User: What surface does the binder cover on this bacterial DUF72 domain-containing protein?
Target: MLEDFLALIPDKMSCAFEFRSKSWFNKEILDLLRARGHSLCTADTDEKPAQEIISTAPWGYLRLRRSDYKEADLSQWLDRILAQNWERAFVFFKHEEEAKGPELARQFRELVDARAKSSN
Starting minibinder: MKRGIAPPESDSSPGVYVNIRLSRRPSRFTLRRVDDPSYERSTELSSDDPDDEIDVRLLQDEDGNSYYLEQEN

Advisor: It covers a hydrophobic patch around target F5, L8 and M13, the strand from C15 to E18, and the neighboring R20 and W24. Its N-terminal segment reaches toward target F90 and V112. All structures and binding outcomes here are predictions from modeled interfaces, not measurements.

User: What does the binder edit R41Y do?

Advisor: R41 rests against target L8. With tyrosine, predicted affinity is essentially unchanged. The ring only grazes L8, although binder L22 gains contact with target W24. The starting design remains the running best.

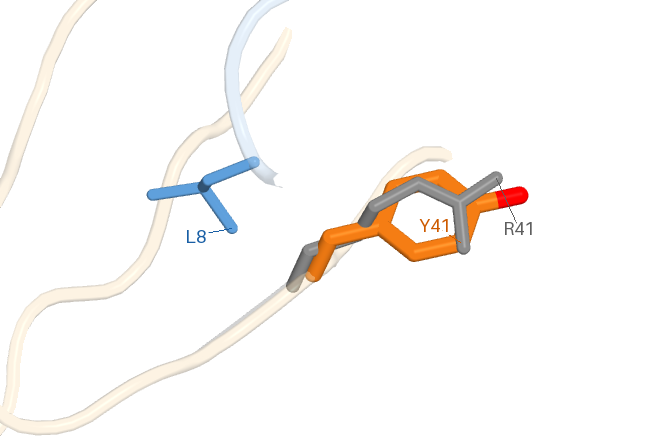
R41Y near target L8, with the old side chain gray, the new one orange and target residues blue. These views use one predicted model apiece and draw its polar contacts as dashes; some don't hold up in repeat predictions, and the text doesn't count them.

User: What about D11P/L69D?

Advisor: D11 forms a salt bridge with target R63, and L69 lies against target F5. The pair is predicted to be very harmful, leaving no reliable pose. Putting a charge beside F5 or stiffening the loop with proline could each be responsible.

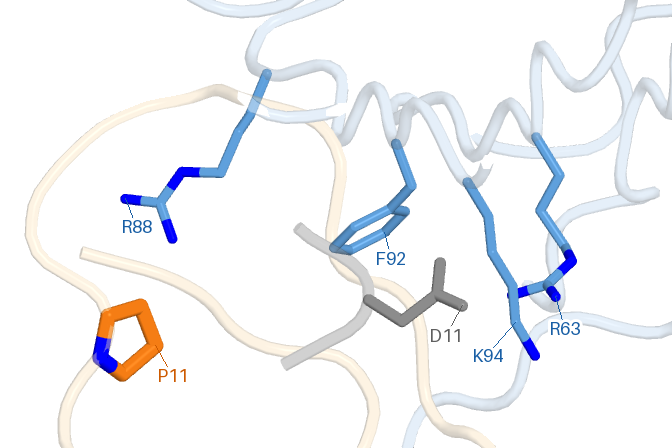
D11P overlaid on the earlier pose, with target R63, F92 and K94.

User: And L45A/E53D?

Advisor: L45 contacts target M1 and F5, while E53 lies along target R20 and pairs with its charge. This design is a far poorer predicted binder, and its placement is uncertain. Both side chains get shorter, so hydrophobic cover and salt-bridge reach may both suffer.

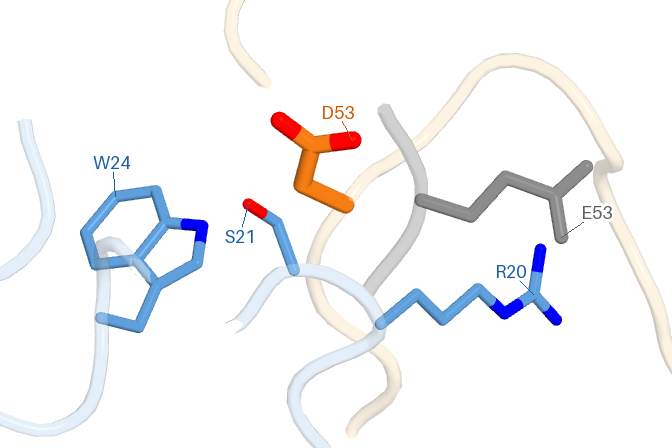
E53D with target R20, S21 and W24.

User: How does G4S fare?

Advisor: G4, in the binder's first strand, brushes target R88 and A89. The edit is predicted to be harmless. Serine also skims target E87, but apparently adds no substantial packing. It is not kept.

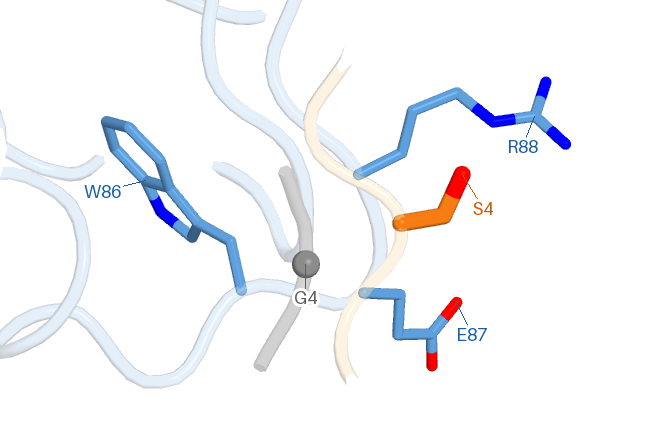
G4S beside target W86, E87 and R88.

User: What happens with L31F?

Advisor: L31 sits against target L8 and P10. The calculation has no real preference between the two designs. Phenylalanine keeps both partners, while binder I5 loses target V112. The extra bulk seems to fit without adding anything, so leucine stays.

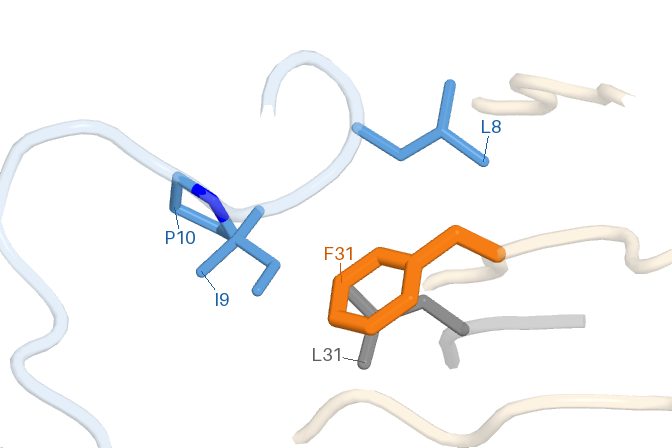
L31F with target L8, I9 and P10.

User: And S42Y?

Advisor: S42, in the fourth strand, makes only glancing contact with target L8. Predicted affinity decreases sharply, and no dependable pose emerges. That faint contact doesn't explain the loss, though a large ring might disturb the binder's own structure.

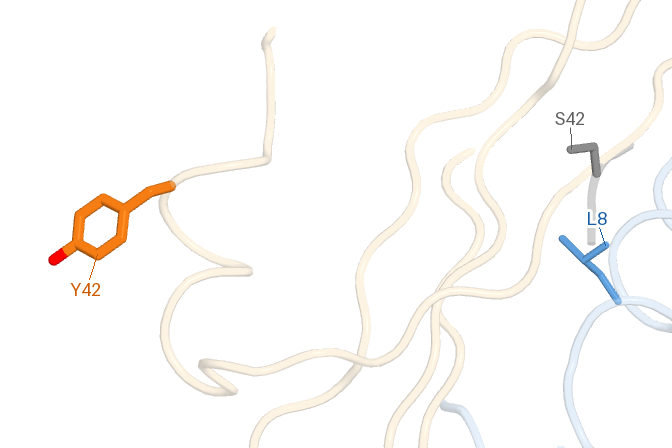
S42Y overlaid on the earlier pose, near target L8.

User: What does P7K do?

Advisor: P7 hardly reaches target V91. Predicted binding stays about level. K7 makes backbone hydrogen bonds with target V91 and F93 and leans on F92. Binder I5 pairs with target A89 and V91 and contacts F90, but leaves V112. Replacing proline frees a backbone NH for strand pairing, yet brings no net gain here, and the edit is dropped.

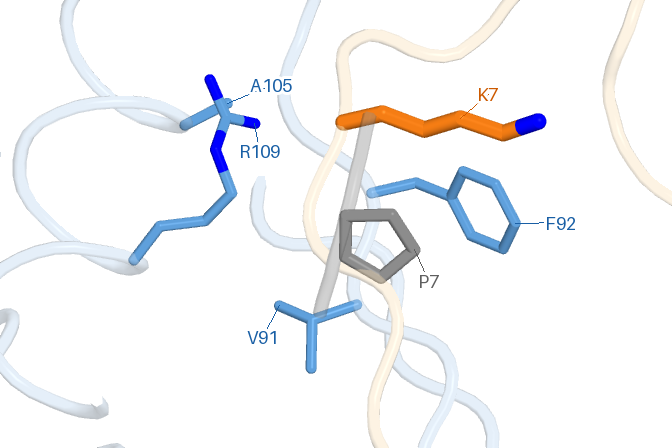
P7K with target V91, F92, A105 and R109, the old binder overlaid on the new pose.

User: How about D11S/P14A?

Advisor: D11 has its salt bridge to target R63, and P14 has no consistent partner. The pair is favored by the calculation and becomes the running best. S11 gives up the bridge and just brushes target F92, while A14 settles against target F90 and F92. Binder E62 gains a backbone hydrogen bond to target K12, and I20 loses target F5. The loop may fit the aromatic surface better, but neither edit can be credited alone.

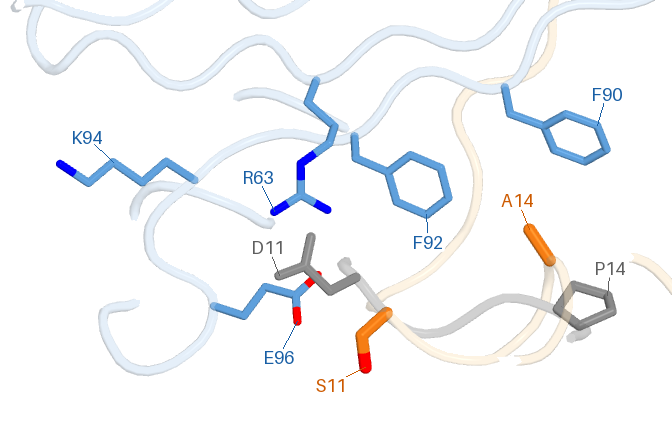
D11S/P14A with target R63, F90, F92 and K94.

User: What comes of S10G/D52A?

Advisor: S10 has no steady contact, and D52 hydrogen-bonds to target W24. Together the edits are predicted to diminish binding. G10 remains unengaged and A52 scarcely meets W24, although binder E53 gains contacts with target R20 and I20 regains F5. The missing hydrogen bond or a floppier loop could be the cost.

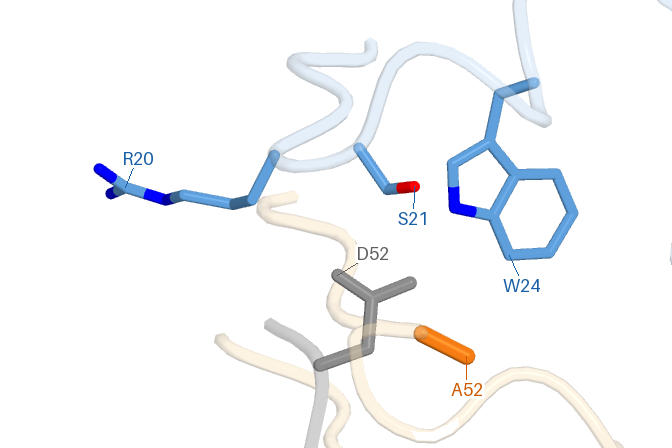
D52A with target R20, S21 and W24.

User: And R41I/E53K?

Advisor: R41 lies on target L8, and E53 is salt-bridged to target R20. The calculation strongly disfavors this design and cannot place it with confidence. Lysine would face R20 with a like charge, a plausible cause, though isoleucine may contribute.

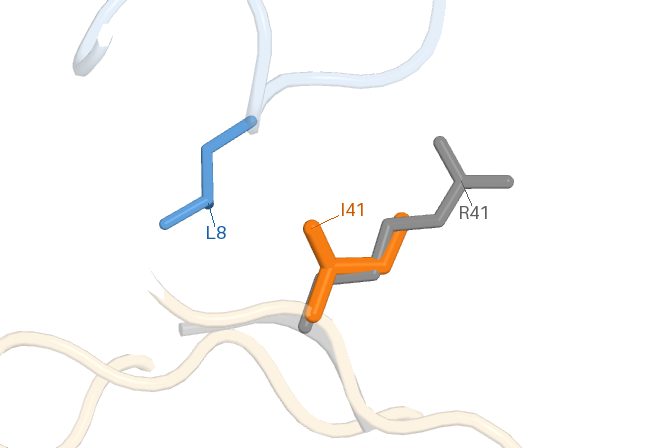
R41I near target L8.

User: What about L31T/D48A?

Advisor: L31 covers target L8 and P10, while D48 only skims target S23. Predicted affinity decreases steeply, with no trustworthy pose. Small, polar threonine may cover that patch poorly where phenylalanine manages, but a role for D48A cannot be excluded.

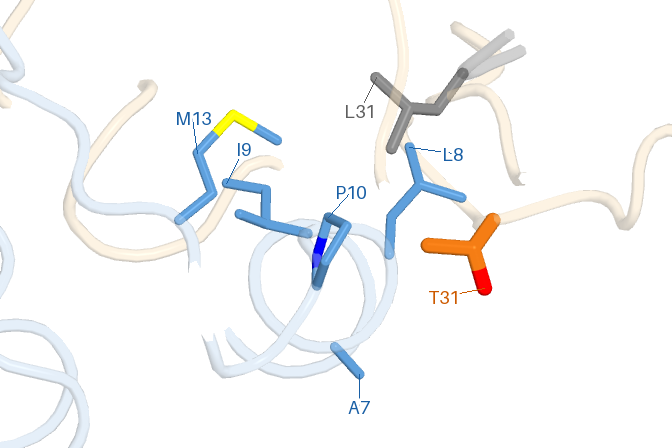
L31T overlaid on the earlier pose, with target L8, P10 and M13.

User: How does R41F compare?

Advisor: R41 still rests on target L8 in the running best. The edit is predicted to be harmful. Phenylalanine makes little contact with L8, and binder E62 loses its bond to target K12, though I20 and D52 gain contacts. Neither ring seems to follow L8 as arginine's flexible chain does. The contacts don't explain why tyrosine is tolerated in the starting design.

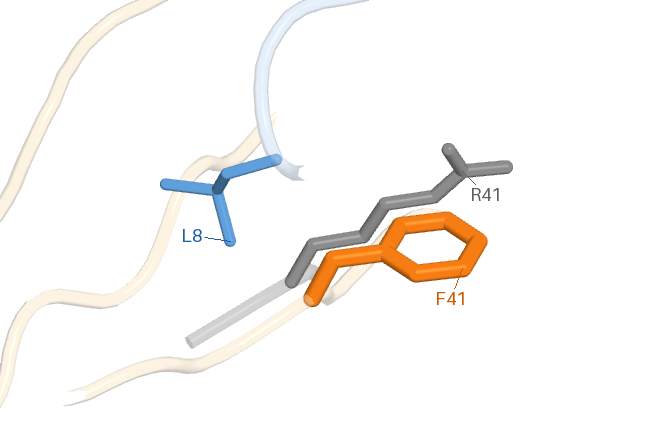
R41F near target L8.

User: What does G4I do?

Advisor: G4 now sits loosely by target E87 and R88. This design is a better predicted binder and takes over as the running best. I4 packs against target F108 and V112, binder K2 and R3 form backbone hydrogen bonds with target E87, and binder M1 meets target W86. The E62 bond to target K12 is lost. Isoleucine favors strands and probably anchors this one on a hydrophobic surface that serine cannot exploit.

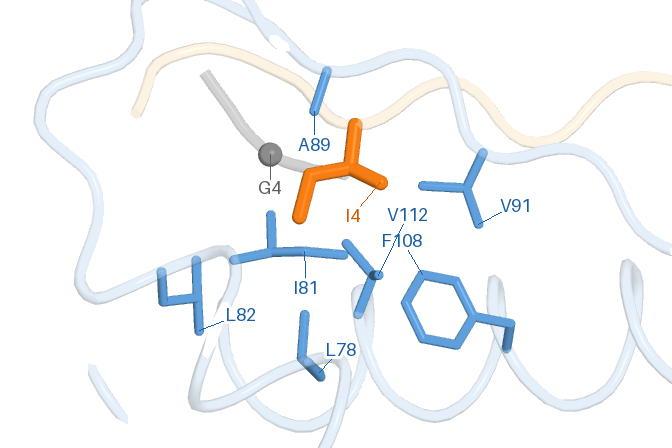
G4I with target V91, F108 and V112, the old binder overlaid on the new pose.

User: And P7A?

Advisor: P7 now leans on target F92. The edit is predicted to boost binding, so it is carried forward. A7 keeps F92 and adds backbone hydrogen bonds with target V91 and F93. Binder A6 reaches target F108 and E9 reaches R65, while contacts at the N-terminal tip shift. Extended strand pairing likely helps. Lysine makes the same bonds without a gain, so alanine's small size or the edits kept since may also matter.

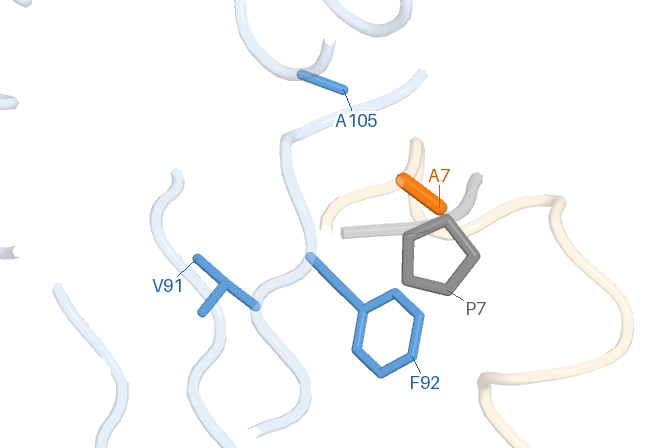
P7A with target V91, F92 and A105.

User: What happens with I54Y?

Advisor: I54, in the fifth strand, contacts target F19 and W24. Predicted affinity increases greatly, making this the running best. Y54 retains both and also reaches target L2 and F17, suggesting that the ring fills a largely aromatic pocket more completely. Elsewhere, binder M1 gains target I81, L82 and W86, while K2, F29 and T43 lose contacts.

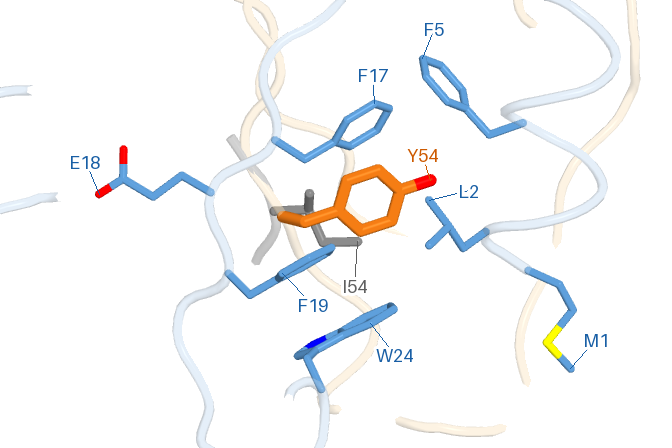
I54Y among target L2, F17, F19 and W24.

User: How about R3T?

Advisor: R3 pairs through its backbone with target E87 and A89. The swap is predicted to be harmless. T3 keeps those bonds, which presumably depend little on the side chain, and binder I4 regains target F108. With no clear gain, arginine stays.

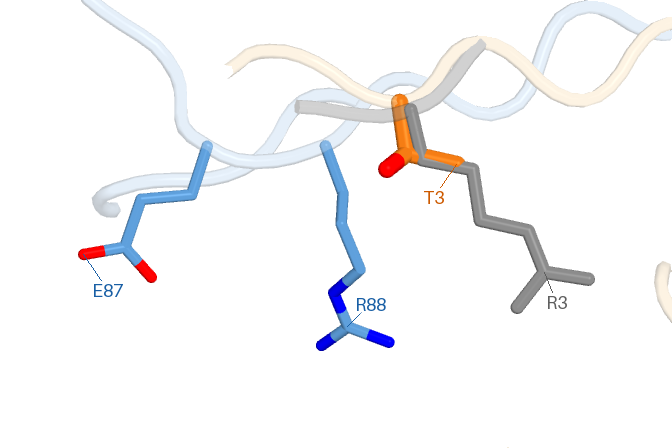
R3T beside target E87 and R88.

User: And S10T?

Advisor: S10 now touches target H95 and hydrogen-bonds to it. Predicted affinity barely moves. T10 keeps the contact without the bond, suggesting that bond contributes little, and binder R33 comes near the like-charged target K12. The running best stands.

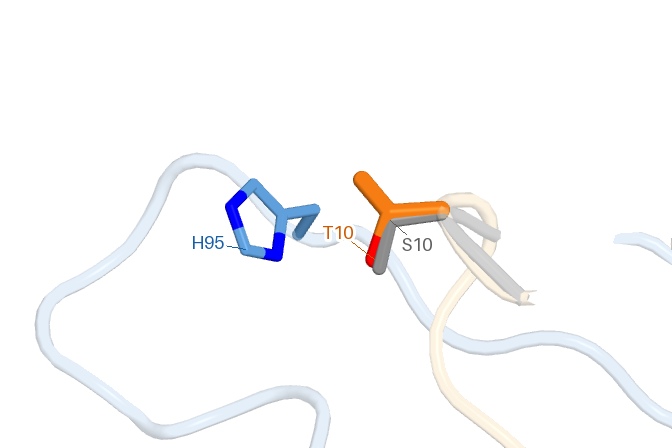
S10T beside target H95.

User: What does S42W/Y54A do?

Advisor: S42 grazes target L8, and Y54 nestles among target L2, F17, F19 and W24. The design is a much poorer predicted binder, with no credible pose. Alanine would leave that pocket mostly empty, but a ring at binder position 42 is already strongly disfavored in S42Y, so either edit might suffice.

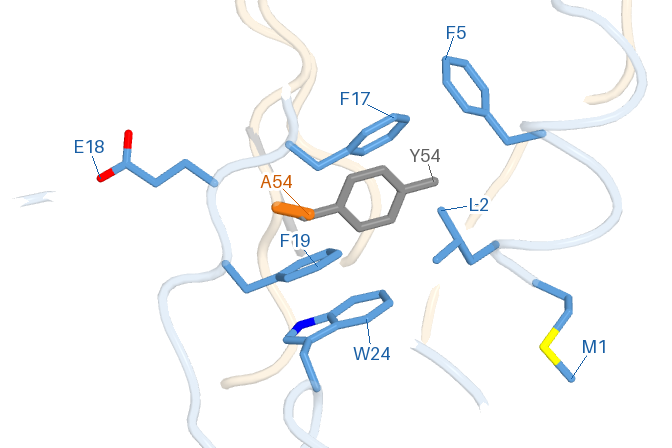
Y54A with target L2, F17, F19 and W24.

User: Which design is best overall, and what does this target want?

Advisor: The best carries G4I/P7A/D11S/P14A/I54Y. It is a far better predicted binder than the start, with a confidently modeled interface.
Final sequence: MKRIIAAPESSSSAGVYVNIRLSRRPSRFTLRRVDDPSYERSTELSSDDPDDEYDVRLLQDEDGNSYYLEQEN

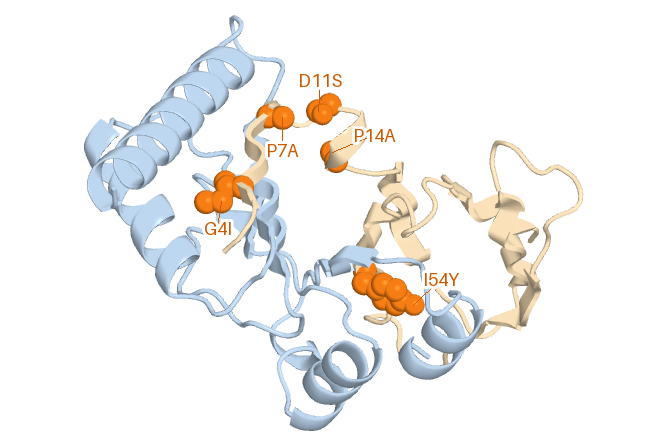
The final complex, with the target pale blue, the binder pale orange and the changed side chains as orange spheres.

The predictions favor a binder that pairs backbones with two stretches of the target: binder residues 2 to 7 along target E87 to F93, and binder D55, R57 and L59 along target E18, A16 and S14. In the first, they favor a branched hydrophobic residue at binder position 4, facing target V112, and alanine over proline at 7. Serine at 11 and alanine at 14 are favored as a pair, with A14 against target F92. The largest predicted gain comes from tyrosine at binder position 54, in the pocket of target L2, F17, F19 and W24.

They also favor keeping hydrophobic side chains at binder positions 31, 45 and 69 over target F5, L8 and P10, glutamate at 53 opposite target R20, and aspartate at 52 beside target W24, although the losses at these positions all come from paired edits. Arginine at binder position 41 is not bettered by either ring tried. The predictions argue against a bulky aromatic at binder position 42 and, less certainly, against shrinking or charging the hydrophobic contacts or placing a positive charge opposite target R20.